The site on the McjB C-terminal domain-containing protein from Burkholderiaceae poses a problem of mixed chemistry. Arginine and lysine side chains lie beside a loop offering threonines, aliphatic groups and backbone amides, so a binder must accommodate charge, hydrogen bonding and nonpolar packing on one surface. The starting design was a 76-residue minibinder that presented two helices to this site. All structures and outcomes described here were computed, with predicted complexes judged at the interface, and none was measured.

Target sequence: MGEAKRRKAEIDELKRARDGWRQDLTADEKAIAEVAERLHERLVVERGFVGGCYQLAFFLRLFLKERCGIEVTPIVGYINDTTGPVMASHAWIEFGGKKTDISLTRTEYPEFQPPGALLIHDHVVRRGTVLHTYHLAQSTESLAREVEMARSDPHTSAVVQHKQREHAIMSDRATDDAKIQQYFKSAPPQLSYDVLARLAS

Starting binder sequence: MTLEERIIWTLQDMERAVKAYNKAARLLKEYLEESGGNADPERVQALVAQMEYTVEAYEEFHEDLIELVEKWKASQ

Folding the sequences together gives this model.
């Protein structure tokens, strides 16, 4: 057996081990995974979209309910890349207490926000460049650092205040489908419900 | 994206993993120097775990690259 054939066999075995968790999914969990992965492939991989964590979490909530009768919970919380105290506002979905997040694998500014994993029902389908932890609330240390940053100059203060306001608005929006629907009325054309629905179908 | 564009994207992910490793290593070194023998073991472990993660990420991206190159060869 040649070296190339042995290497391919090793790769195939690793892939099978990483995909074994799919065998035990319920019908609802399988439908969620298929929609999430299709949207990730078509929007993030093929079209190179970056950002949009709120849009994607909210879209998945509305789409899965409308098309599949499945009620996932959109979460607006925080992520940390474990290299420092400052946490970033982020959004994902949960079902049965397990997280699905398709919005971290590409970022607008990878030098400041390194790409993260493709996460399906808590399983790492594809690793990111850094490890992220997921949190419902910002830590005391992160809050203190934001206060320090806000006092450094007026531009930084404005950015910190904008992000805090955005988090509060999106957190409130996540609790109410009507507010989520209203969010999509003003969405950019490339992130409209109809565009995302076509990519997810 | 073309196969070639996907290959380039994967190479960029590999480069980013190396940068993330180097950043975590630098932060660990700086933290130990700053702590003067009073380093918090949990903070040290978190930075080491991040370095380990970035090595594993690099390896996974390399596996992806191998698969993409095989597809590209088959398309020539």
């Amino acid at each position: 057996m040649g070296e190339a054939k042995r290497r391919k066999a090793e790769i195939d075995e690793l892939k099978r081990a990483r995909d074994g968790w799919r065998q035990d999914l319920t019908a609802d969990e399988k439908a969620i995974a298929e929609v999430a992965e299709r949207l990730h492939e078509r929007l993030v991989v093929e079209r190179g979209f970056v950002g949009g964590c709120y849009q994607l979490a909210f879209f998945l909530r509305l789409f899965l309910k409308e098309r599949c009768g499945i009620e996932v919970t959109p979460i607006v919380g925080y992520i940390n890349d474990t290299t420092g105290p400052v946490m970033a506002s982020h959004a994902w979905i949960e079902f049965g207490g397990k997280k699905t997040d398709i919005s971290l694998t590409r970022t607008e500014y990878p030098e400041f926000q390194p790409p993260g994993a493709l996460l399906i029902h808590d399983h790492v389908v594809r690793r990111g460049t850094v490890l992220h932890t997921y949190h419902l609330a910002q830590s005391t240390e992160s809050l203190a650092r934001e206060v320090e940053m806000a006092r450094s100059d007026p531009h930084t203060s404005a950015v910190v205040q904008h992000k805090q306001r955005e988090h509060a608005i999106m957190s409130d929006r996540a609790t109410d489908d009507a507010k989520i629907q209203q969010y999509f009325k003003s969405a950019p054309p490339q992130l409209s419900y109809d565009v995302l629905a076509r990519l997810a179908s | 994206m073309t196969l070639e564009e996907r290959i380039i994207w994967t190479l960029q992910d590999m480069e980013r993993a190396v940068k993330a490793y180097n950043k975590a290593a630098r932060l660990l070194k700086e933290y130990l120097e700053e702590s003067g023998g009073n380093a918090d073991p949990e903070r040290v472990q978190a930075l080491v775990a991040q370095m380990e993660y970035t090595v594993e990420a690099y390896e996974e991206f390399h596996e992806d690259l191998i698969e993409l190159v095989e597809k590209w060869k088959a398309s020539q």

Each step altered the baseline, meaning the best binder so far, and was compared with it.

## Step 1: E60N

E60N, in the binder's second helix, was disfavored by the calculation. E60 had formed salt bridges with target R18 and R127, while also packing against R127 and hydrogen bonding to its backbone. The variant could not be placed reliably on the target, probably because the shorter, neutral asparagine could not hold these arginines. E60 was retained.

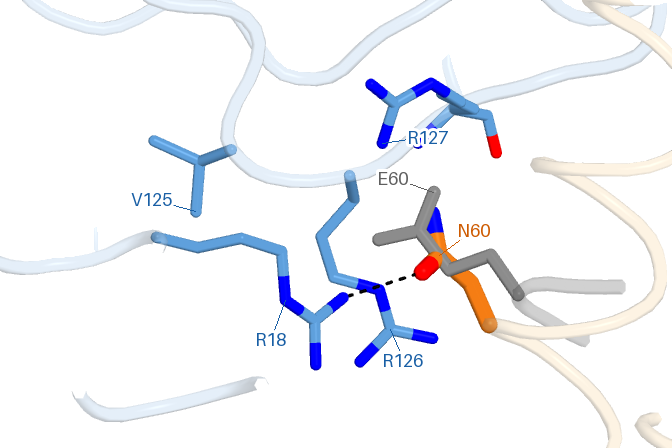
E60N near target R18, V125, R126 and R127, with the old side chain gray, the new one orange and target residues blue. The close-ups each come from a single predicted structure, whose polar contacts are dashed; the discussion ignores those that don't recur across predictions.

## Step 2: A17T

With A17T in the first helix, predicted binding was improved. Alanine had only grazed target T129, whereas threonine packed against it, plausibly filling a small gap. Binder D13 also gained contact with T129 as Y53 lost it, and binder K23 engaged target T83. A17T entered the baseline.

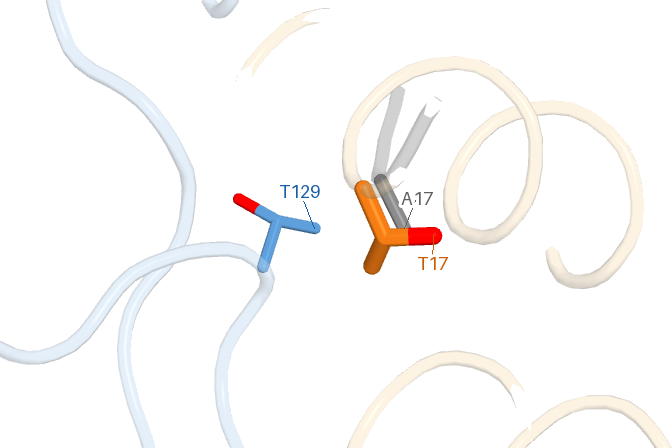
A17T beside target T129.

## Step 3: E63F

E63F, in the second helix, left predicted affinity essentially unchanged. Glutamate had packed against target I11 and paired with R18; phenylalanine lay against R7, K8 and I11 instead. The broader nonpolar contact may have offset the lost salt bridge, although polar contacts elsewhere shifted too. The substitution was not kept.

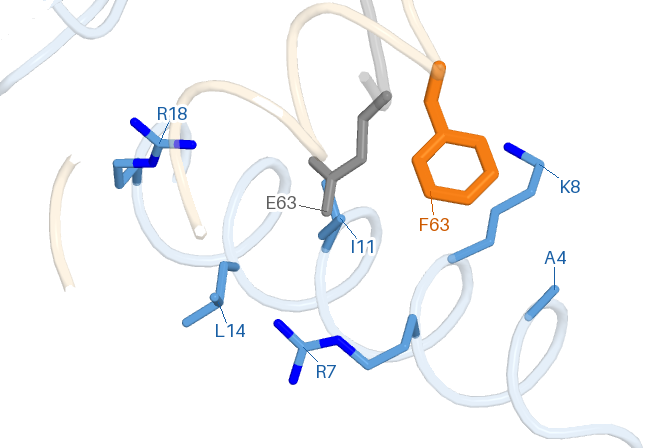
E63F among target A4, R7, K8, I11, L14 and R18.

## Step 4: E56M

The second-helix variant E56M was predicted to bind more weakly. Methionine preserved the packing against target R127 but could not reproduce the glutamate's salt bridge, suggesting that charge mattered here. Hydrogen bonds from binder Q50 and K23 to target T82 and T83, respectively, also disappeared. E56 stayed.

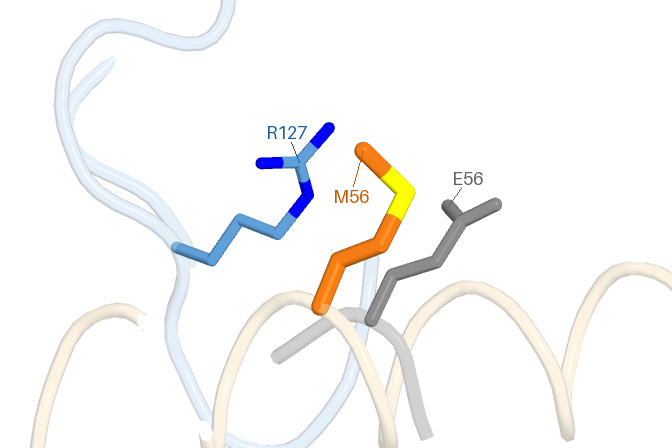
E56M beside target R127.

## Step 5: F61H

Predicted affinity increased with F61H in the second helix. Phenylalanine had rested on target R126, G128 and T129. Histidine touched only G128 but hydrogen bonded to its backbone, and binder Y53 gained a bond to the target's R127 backbone. Some packing was lost elsewhere, so a polar ring seemed to suit this exposed main chain better than a broader nonpolar contact. F61H joined A17T in the baseline.

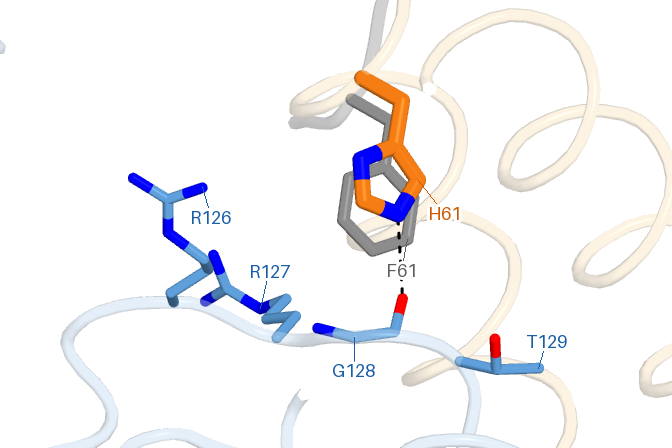
F61H alongside target R126, R127, G128 and T129.

## Step 6: Q12E

Q12E, in the first helix, was neutral by the score. Neither side chain made lasting contact with the target, so the added charge apparently had no partner. Binder Q50 regained packing on target L131 without evident benefit, and the baseline stood.

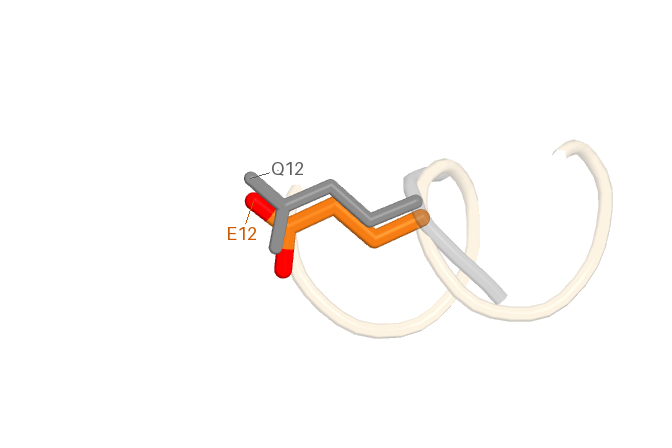
Q12E, with no target residue near enough to be drawn.

## Step 7: T54L

Predicted binding was reduced by T54L in the second helix. Threonine had scarcely reached target T129; leucine packed against it, and binder Y53 gained hydrogen bonds to the loop backbone. However, binder T17 lost its contact with T129, and binder K23 and L27 lost theirs with target T83. The larger side chain may have displaced the first helix from the target. T54 was retained.

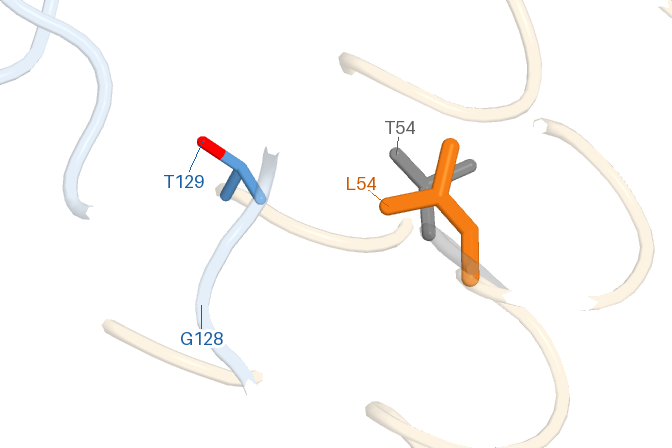
T54L next to target G128 and T129.

## Step 8: E67A

E67A, in the second helix, made no appreciable difference to predicted binding. In this baseline the glutamate only brushed target K15, and alanine had no persistent contact, suggesting that this peripheral charge contributed little. The substitution was set aside.

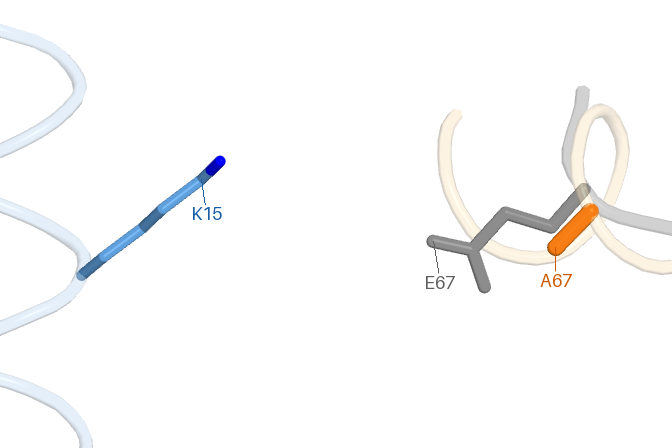
E67A near target K15.

## Step 9: A24I/T54L

A24I/T54L, with a substitution in each helix, was inferior by the score. Binder position 24 stayed clear of the target as either residue. L54 again packed on target T129, and binder T17, K23 and L27 lost the same contacts as in step 7. This repetition pointed to the leucine, for which I24 provided no rescue. Neither was kept.

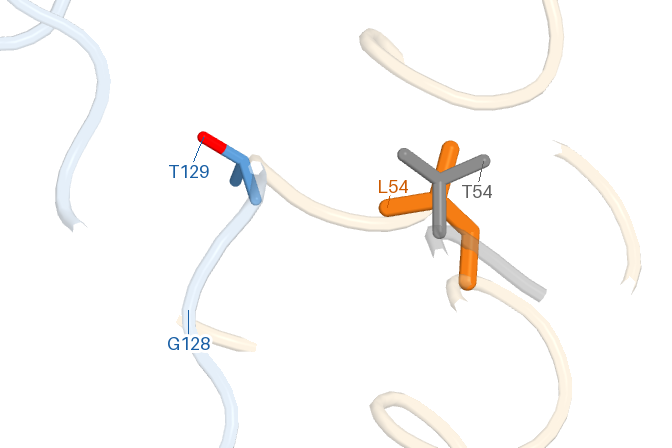
T54L in the double variant, with target G128 and T129.

## Step 10: M1N

Predicted binding was unchanged by M1N at the binder's N-terminus. Methionine had lightly touched target V45, E46 and R106, while asparagine hydrogen bonded to the backbone of V45 and E46. Such bonds at a presumably mobile chain end may barely repay the cost of displacing water. M1 remained.

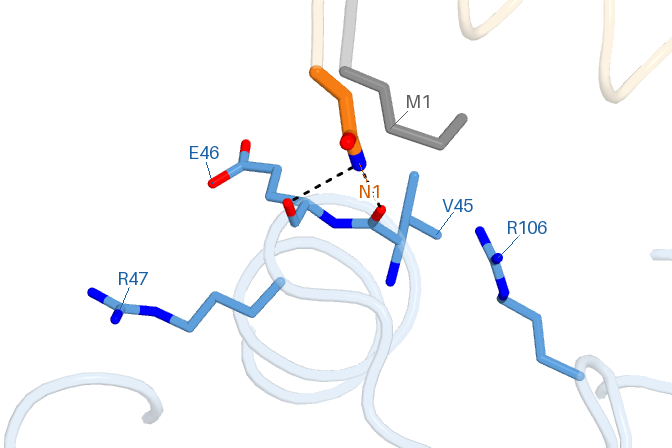
M1N near target V45, E46, R47 and R106.

## Step 11: A20N/A25E

The first-helix pair A20N/A25E was favored by the calculation. A20 had made only glancing contact with target T129 and V130; asparagine packed on both and hydrogen bonded to the side chain and backbone of T129. Binder D13 and R16 regained packing on T129, although Y53 and H61 gave up some contact with the loop. Position 25 had no stable target contact before or after. N20 was therefore the likelier contributor, but neither substitution was tested alone. Both were carried forward.

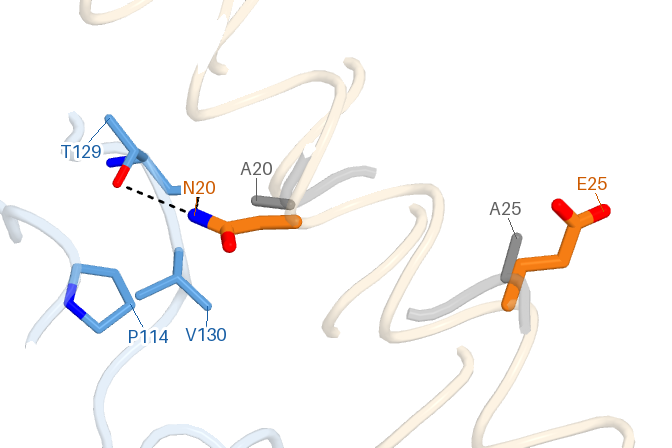
A20N/A25E, with target P114, T129 and V130.

## Step 12: Q12E/A49E

Q12E/A49E, spanning both helices, was level with the baseline by the score. Binder position 12 again found no partner, and position 49 lost the alanine's faint contact with target L131. Both glutamates probably faced solvent, and neither was adopted.

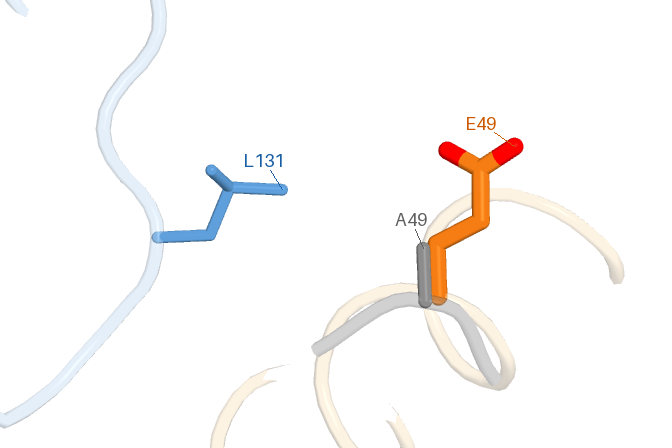
A49E near target L131.

## Step 13: H62R

With H62R in the second helix, predicted affinity was little altered. Histidine had just reached target R7, and arginine placed a like charge near it. The expected repulsion brought no clear penalty, perhaps because flexible side chains tolerate it at the interface rim. H62 was retained.

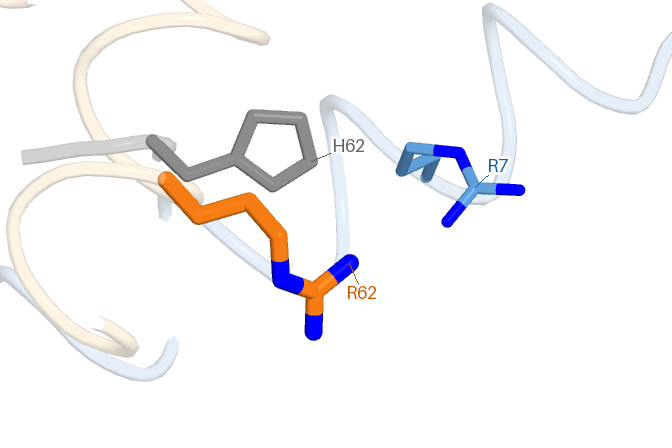
H62R beside target R7.

## Step 14: Y31L

Y31L, in the first helix, was neither favored nor disfavored by the calculation. Neither residue engaged the target steadily. Elsewhere, binder K19 gained a salt bridge to target E111 while binder D13 lost one to target R126, shifts with no evident link to position 31. The baseline was kept.

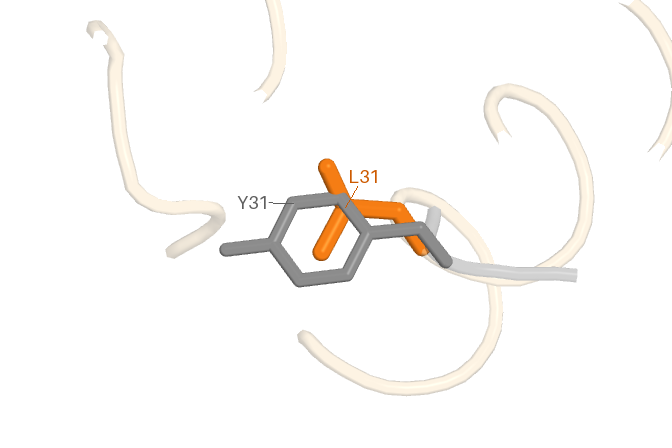
Y31L, with no target residue close enough to be shown.

## Step 15: Y53P

Y53P, in the second helix, was predicted to bind far more weakly. Tyrosine had packed against target R127, V130 and L131 and hydrogen bonded to the G128 backbone. No dependable binding mode was found with proline, which removes the aromatic ring and also disrupts helical hydrogen bonding; either could have been responsible. Y53 was retained.

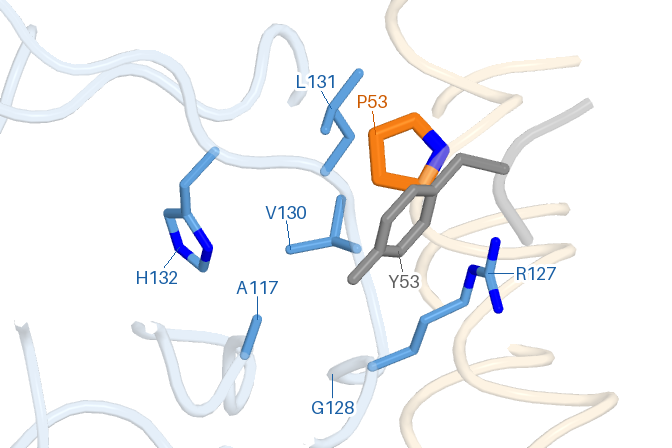
Y53P laid onto the baseline pose, with target A117, R127, G128, V130, L131 and H132.

## The resulting design and the preferences of the site

The best design, A17T/A20N/A25E/F61H, came from step 11. It was far superior to the start by the score, and its interface was predicted with confidence.

Final binder sequence: MTLEERIIWTLQDMERTVKNYNKAERLLKEYLEESGGNADPERVQALVAQMEYTVEAYEEHHEDLIELVEKWKASQ

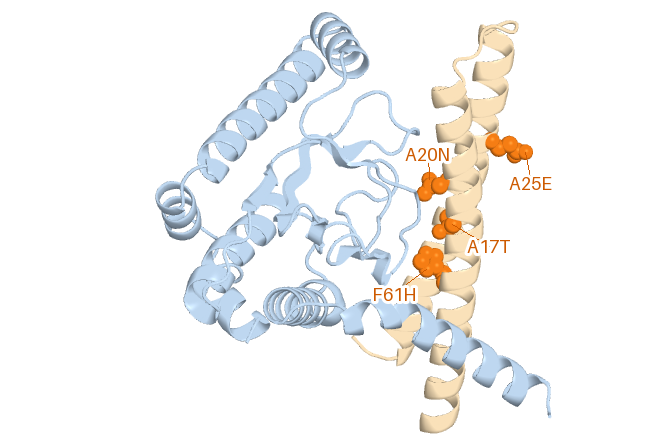
The final complex, with the target pale blue, the binder pale orange and side chains differing from the start as orange spheres.

The predictions favored a binder built around the target loop from R127 to L131. Glutamates at binder positions 56 and 60 suited target R127, with E60 also reaching R18. Binder Y53 lay across the loop, while Q50, which was never varied, hydrogen bonded to target D81, T82 and L131. Modest polar side chains were preferred along the loop: binder T17 packing on T129, H61 bonding to the G128 backbone, and probably N20 bonding to T129.

The changes to avoid were neutralizing binder E56 or E60, placing proline at 53, and enlarging position 54 to leucine. The substitutions tried at peripheral or noncontacting binder positions 1, 12, 31, 49, 62, 63 and 67 mattered little. Added contact alone did not ensure a predicted gain; the calculation favored side chains that matched the loop's polar groups and left both helices seated.